# A nanobody against the VWFA domain-containing protein of Anisakis simplex

Target, the VWFA domain-containing protein: MVAGECKKTPVDVLFLVDITTDNNKVFEAQQKKIVETIRHLSGSGFVSDARFGIIVFNQRPLLLVPLTSPRAKVLERMITEVAKIKARRNLETSPARAFDLAATHLNAHKRDDAKRLVMLVHNGHSTDLIAETMESR

Starting nanobody, numbered sequentially along the chain: EVQLVESGGGQVETGGSLRLSCQASGSTSSIVIMAWFRQRPGKEREFVATIFIKNGATTYGSSVKGRFTISRDNAKSTVYLQMNSLKPEDTAVYYCYAFYKLLRSWGQGTQVTVSS

Computed backbone of the complex, before any changes:
């Protein structure tokens, strides 16, 4: 602790975005929720070095923004990336594959003492599921 | 840690039904999702169904939608896969999967064989 200052906590956040919604208003609400979450965590007095990543998924996940990307630390670039995501009507979605990729990515790029959060963004009219993960040691 | 044990596999004729069970033990309160995957002969492991433990929401692979139903009994920490209208292409080893605390667990698998 430097001369009485309290250390803030680094945070890694990986958004899992289901792109299979059939309603544009629902998907726009999901995008807005992601942006609000990023702004909230970036403005928090408890967060010192946030990284934000994005996995989009339908039947297969795609790591759109890795936590290791320069974009992962830049609020305005993350907002741009979120705005670019396009919803598609699909009959199939595999959240389990998205969570599996999330676990692999977060574990491969673990930062000591960082809190790690996986946030599912899913069909905003039926449910918004937020999966919190325990701080790893 | 979470351990998963599947049961209920076996042999059945085309058009028949089977019900698989997956019992979780250990740190089960931390489980976010449970899912079924399968590995057909000569194929990669593929997604079958997901259930979100907190709210019960489900998703299905396109090849099983309308025929398979995933469900839960949270009091028993158990997830089920009801498989109806079975086809020979449903023959596979079925695996239970759980995601919790940035970890994942797989069951040992249970064989389902659908004869023509």

All structures and outcomes here came from computer prediction, and binding was never measured.

## CDR2 and CDR3 around the target helix

Trial 1 made the replacements T59Q and R104Y in the starting design, and the modelled interface deteriorated sharply. In CDR2, T59 had hydrogen-bonded to the backbone of target T93 and rested against P95. In CDR3, R104 had formed a salt bridge with target D100, which uncharged tyrosine cannot do. The variant could not be placed reliably on the target.

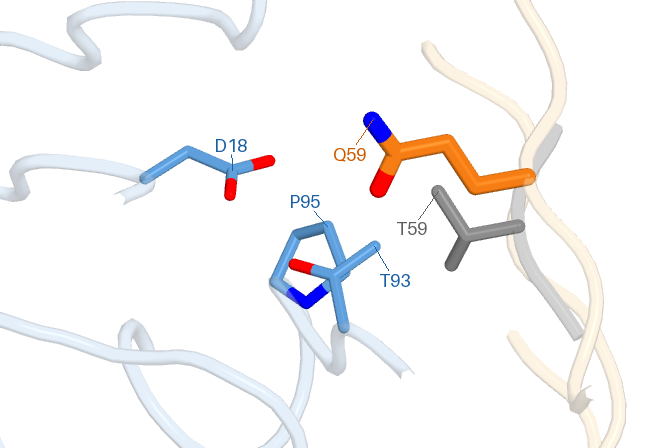
T59Q near target D18, T93 and P95, with the old side chain gray, the new one orange and target residues blue. In every panel, a dashed line is a polar contact in that particular model; only those that persist from model to model count as bonds in the text.

Trial 2, T50V with F52N, ranked far worse and gave no dependable binding geometry. Both positions lie in CDR2: T50 had touched target P95, while F52 had covered P95, F99, L120 and L129. A small, polar asparagine was probably a poor match for that hydrophobic patch.

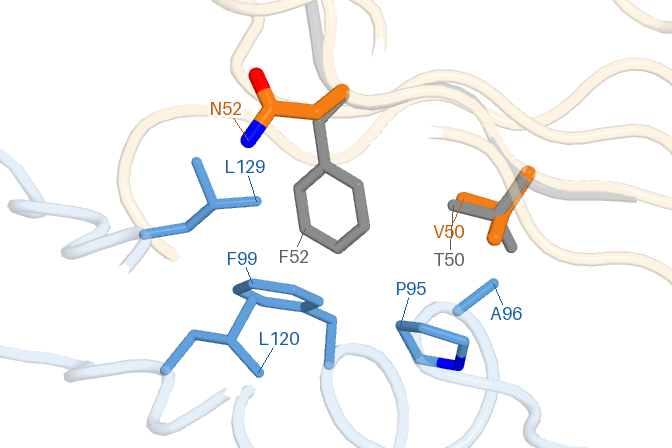
F52N and T50V, overlaid on the earlier pose, with target P95, A96, F99, L120 and L129.

L102W and R104L made trial 3 a much poorer predicted binder. CDR3 residue L102 had nestled among target L106, R116, V118 and T133, where tryptophan may have been too bulky. Leucine at 104 also gave up the charge facing target D100. Without a trustworthy model of the complex, the two effects could not be told apart.

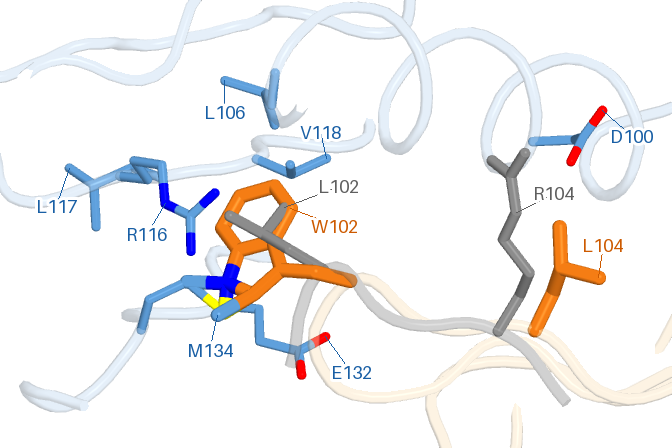
L102W and R104L with target D100, L106, R116, V118 and E132.

Trial 4 paired I33K with R104K and ranked far worse, its placement uncertain. The first replacement put a charge where I33, in CDR1, had lain against nonpolar target A96 and F99. The second kept the positive charge near target D100, although lysine offers fewer hydrogen bonds than arginine.

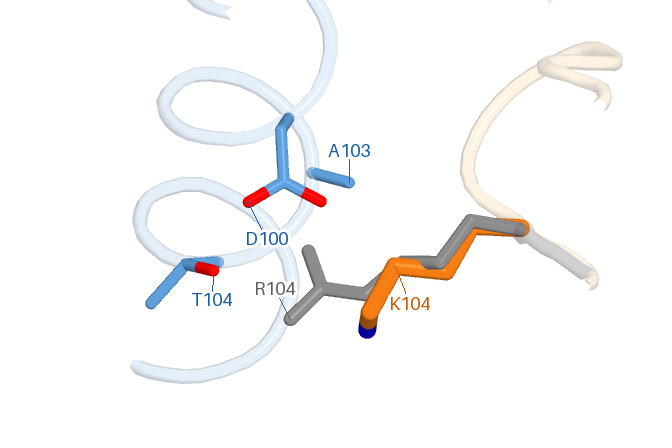
R104K, overlaid on the earlier pose, with target D100, A103 and T104.

With N55L and Y97I in trial 5, the modelled interface deteriorated greatly and no clear pose emerged. N55, in CDR2, had touched target L129. Y97, at the base of CDR3, had contacted target A96 and hydrogen-bonded to D100, a bond that isoleucine's side chain cannot supply.

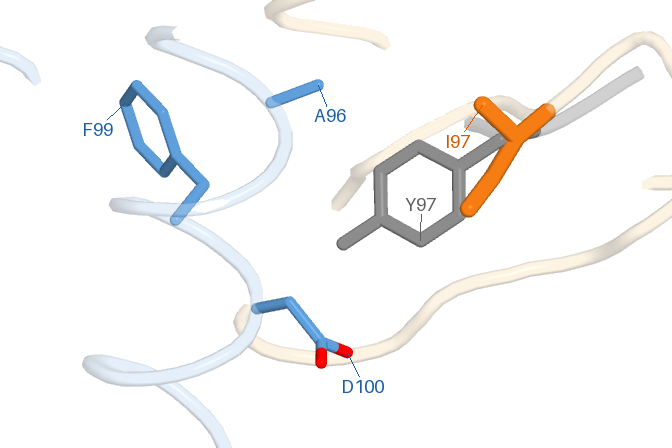
Y97I with target A96, F99 and D100.

## CDR3 between the helix and the strands

Trial 6 introduced I33L and L102M, and the modelled interface improved. L33 met the same target residues as before, A96 and F99. M102 kept the backbone hydrogen bond to target N107 and the contacts with R116 and V118, while trading L106 and T133 for L117 and E132. Flexible methionine may have followed the strand surface more closely, though neither replacement was tested alone. Binder T50 lost its contact with target P95. This variant became the working design.

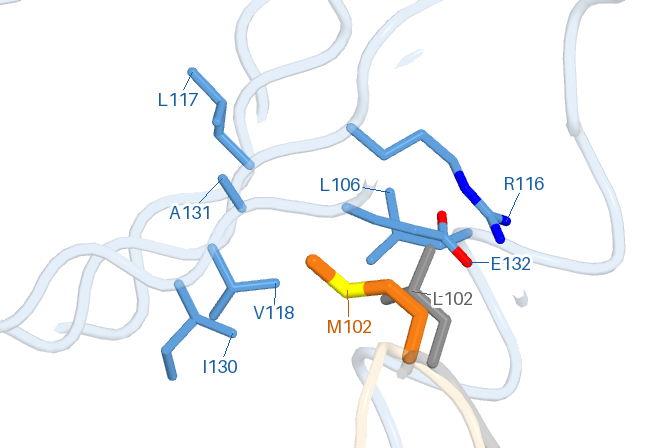
L102M with target L106, R116, L117, V118, A131 and E132.

Trial 7, N55G with L103R, ranked worse than the working design. Binder position 55 had no lasting target contact before or after. In CDR3, L103 had leaned on target R137, and the arginine found no steady partner. Lost packing or repulsion between like charges could have contributed, as could a looser CDR2 with glycine.

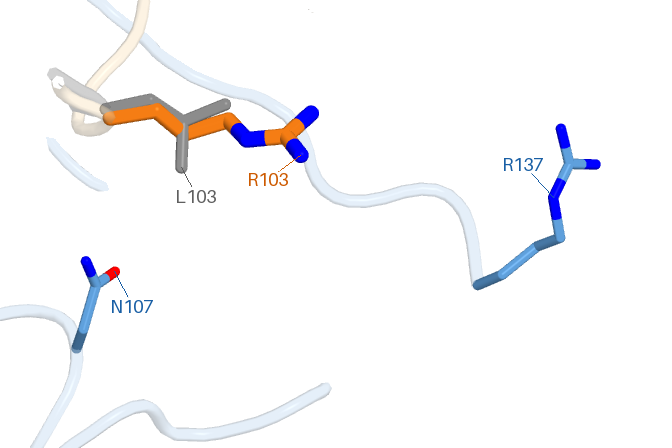
L103R with target N107 and R137.

K54R and F99W gave a better predicted binder in trial 8. Neither lysine nor arginine at CDR2 position 54 engaged the target consistently. Binder F99 had contacted target F99 and A103. Tryptophan kept both, extended to V118 and A131, and added a hydrogen bond to the backbone of target F99. Its larger ring and NH donor plausibly explained the gain, and both replacements were carried forward.

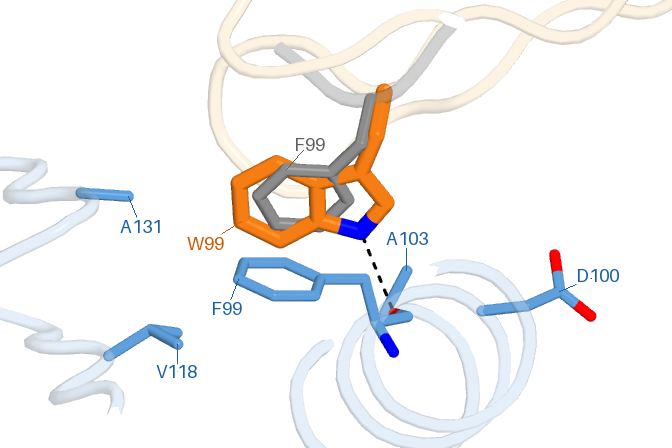
Binder F99W with target F99, D100, A103, V118 and A131.

## CDR1 and the aromatic contacts

Trial 9 combined L33I and Y97D and ranked far worse, with no reliable fit to the target. Isoleucine at 33 had already sat against target A96 and F99 in the starting design, so suspicion fell on Y97D. It replaced the hydrogen-bond donor facing target D100 with a second negative charge.

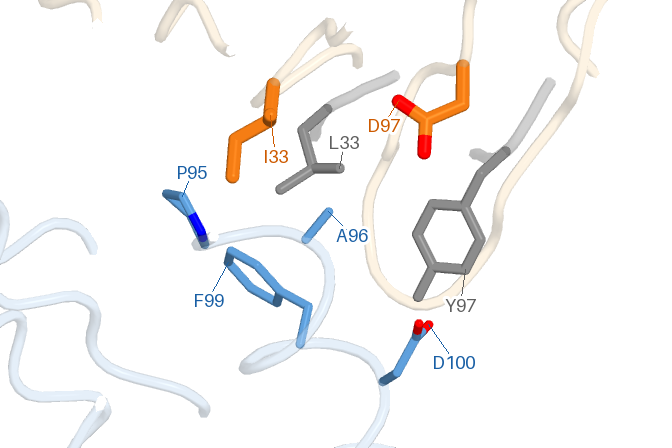
L33I and Y97D with target P95, A96, F99 and D100.

The modelled interface also deteriorated severely with V32F and Y97T in trial 10, leaving the pose unresolved. V32, in CDR1, had rested on target I130, where phenylalanine may have lacked room. Threonine at 97 retained a hydroxyl but was probably too short to reach target D100.

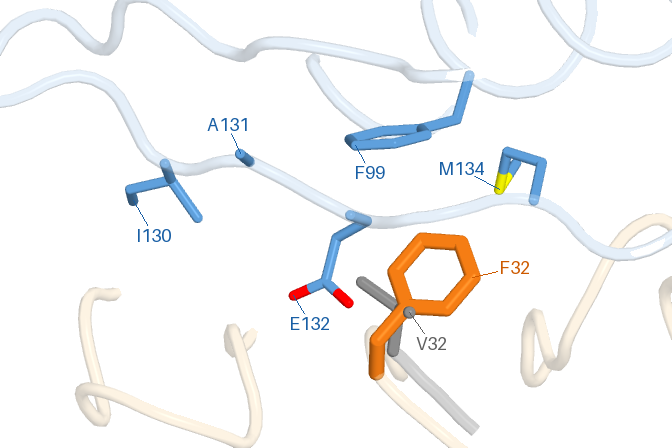
V32F with target F99, I130, A131, E132 and M134.

Trial 11, W99F with L103R, was a much poorer predicted binder. Phenylalanine still touched target F99 and A103 but lost V118, A131 and the backbone hydrogen bond. L103 had only grazed target N107, and R103 made no steady contact. Elsewhere, binder Y97 gained contact with target A96, while binder R104 stopped packing against A103 and T104. Losing the tryptophan seemed the likeliest cause.

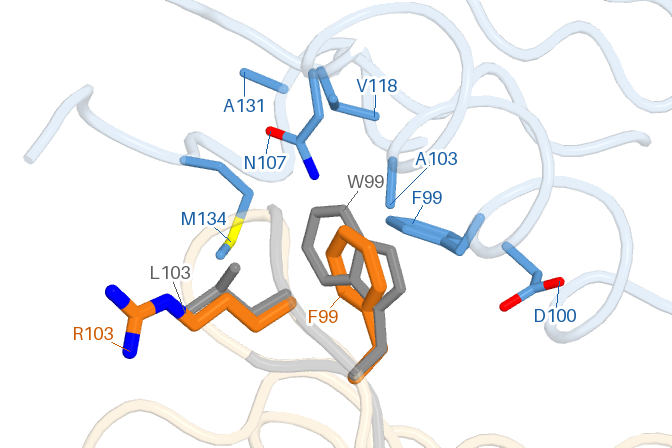
W99F and L103R with target F99, A103, N107, V118 and A131.

F52I and W99P, in trial 12, ranked far worse and produced no credible complex. Both removed rings that had bordered target F99, with F52 also covering P95 and L120. Proline lacks tryptophan's reach and hydrogen-bond donor, and may also have distorted CDR3.

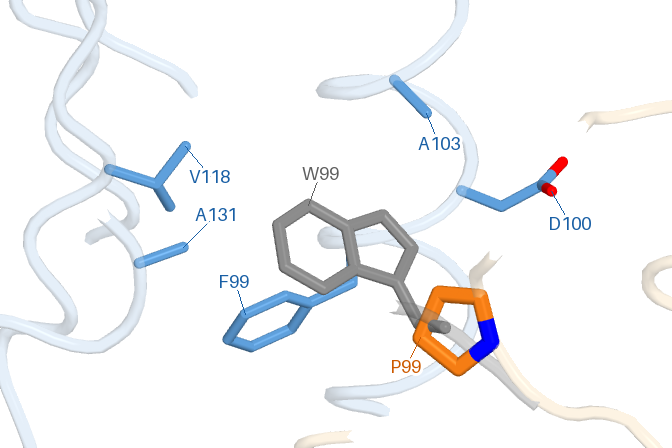
W99P, overlaid on the earlier pose, with target F99, D100, A103, V118 and A131.

In trial 13, V32L and W99L caused a large deterioration of the modelled interface, and its geometry became uncertain. The first enlarged the side chain next to target I130. The second stayed hydrophobic but could not reproduce W99's broad ring or its bond to the target backbone, suggesting that hydrophobicity alone was not enough.

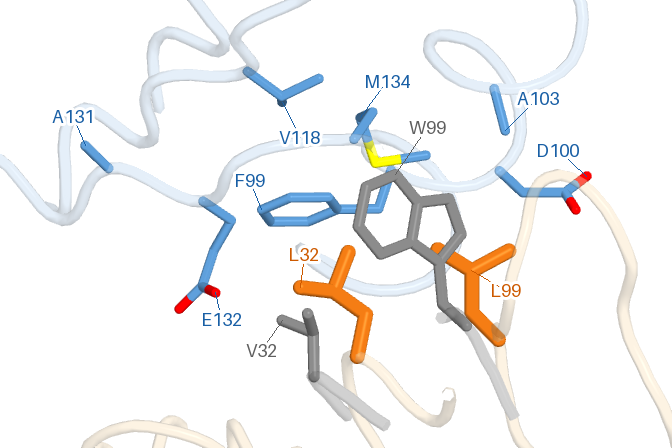
W99L and V32L with target F99, A103, V118, A131 and E132.

Trial 14 carried L33G and Y97I and ranked far worse, again without a well-defined pose. Glycine removed the side chain lying on target A96 and F99, and isoleucine removed the hydroxyl that bonded to D100. Every replacement of Y97 had accompanied a large decline, though always alongside another change.

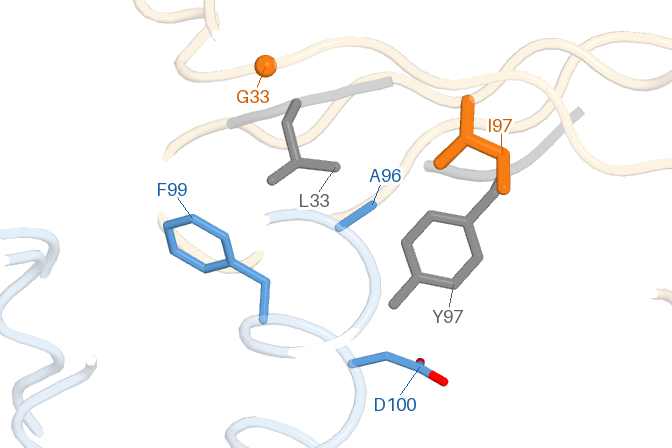
Y97I and L33G with target A96, F99 and D100.

## The interface rim and the CDR3 loop

With A57K and L103R, trial 15 ranked better and became the working design. A57, in CDR2, had made no steady contact, whereas K57 brushed target H122 and S126. R103 lightly touched target A103 and N107, where leucine had grazed only N107. Binder W99 lost contact with target A131, and binder R104 lost its packing against A103 and T104. These contacts did not explain the gain. L103R had also appeared in two poorer variants, so its effect may have depended on the accompanying changes.

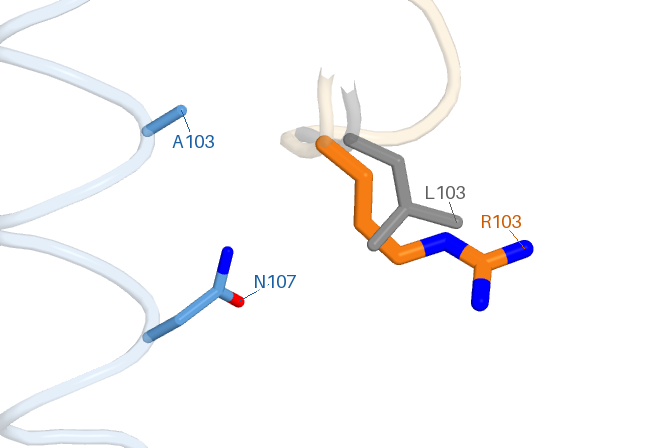
L103R with target A103 and N107.

Trial 16 tested K101Y with R104N, and the modelled interface deteriorated greatly. At CDR3 position 101, faint contacts with target R116 and E132 became equally faint ones with E132 and T133. N104 hydrogen-bonded to target D100 but lost arginine's salt bridge and its bond to T104. A neutral donor apparently could not stand in for arginine, though K101Y removed a positive charge too.

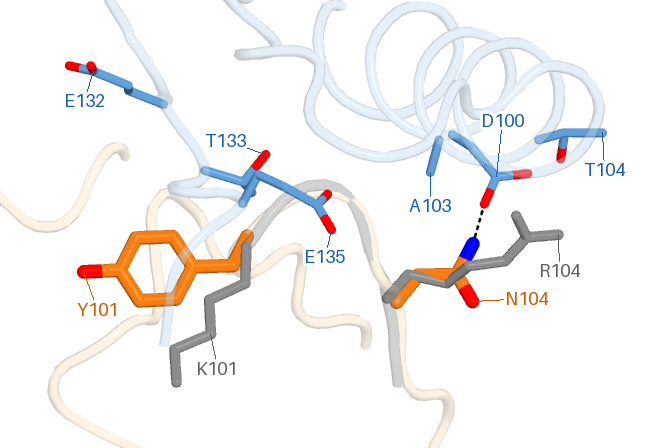
R104N and K101Y with target D100, T104, E132 and T133.

W99F and M102L restored two starting residues in trial 17, giving a much poorer predicted binder. Phenylalanine lost target V118, I130 and the hydrogen bond to the backbone of target F99. Leucine kept the backbone bond to target N107 but lost L117 and A131. Binder Y97 also lost its bond to target D100. New contacts from binder K57 to target N123 and from binder T59 to target T93 evidently did not compensate.

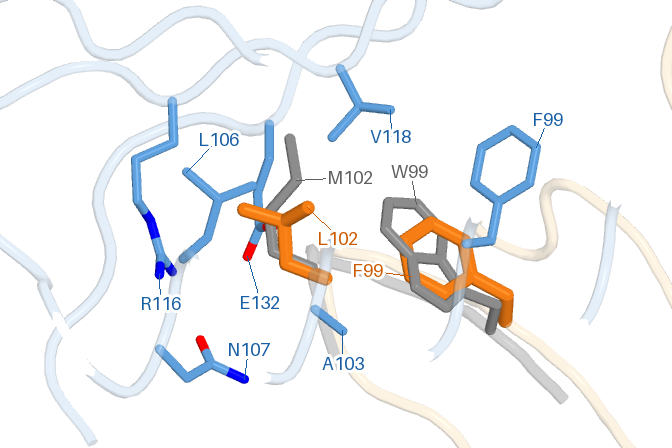
M102L and W99F with target F99, A103, L106, N107, R116 and V118.

## The resulting design

The best design came from trial 15 and carried I33L, K54R, A57K, F99W, L102M and L103R. It ranked far better than the starting nanobody, and its interface was predicted with confidence.

Final sequence: EVQLVESGGGQVETGGSLRLSCQASGSTSSIVLMAWFRQRPGKEREFVATIFIRNGKTTYGSSVKGRFTISRDNAKSTVYLQMNSLKPEDTAVYYCYAWYKMRRSWGQGTQVTVSS

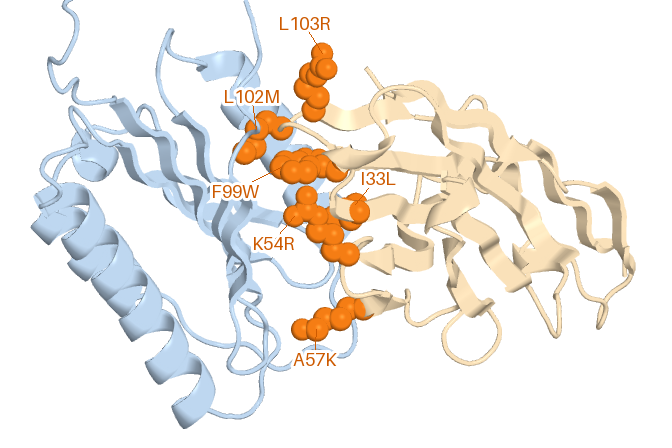
The whole final complex, with the target pale blue, the binder pale orange and side chains that differ from the start as orange spheres.

## What the target wants from a binder

The predictions favored broad hydrophobic coverage of the target helix around F99 and the neighboring strands. Binder position 99 was best served by tryptophan, which spanned target F99, A103, V118 and I130 and bonded to the backbone. Methionine suited binder position 102, beside target L106, R116 to V118, A131 and E132. Around these, the favored binder residues were an aromatic F52 over target P95, F99 and L120, a compact V32 on target I130, and leucine or isoleucine at 33.

At target D100, the models favored two partners together: binder Y97 for a hydrogen bond and binder R104 for a salt bridge. Binder T59 rested on target P95. The framework also contributed, although it was never varied: binder F37 and F47 covered the start of the helix, while E44, R45 and S62 made polar contacts with target R60, R97 and E92, respectively.

The predictions argued against shrinking the binder's aromatic residues at 52, 97 and 99, replacing R104 even with lysine, adding bulk at 32, using tryptophan at 102, or putting a charge or glycine at 33. Peripheral positions 54, 57 and 103 could accommodate basic side chains. Because every trial changed two residues, these preferences for individual positions remain inferences.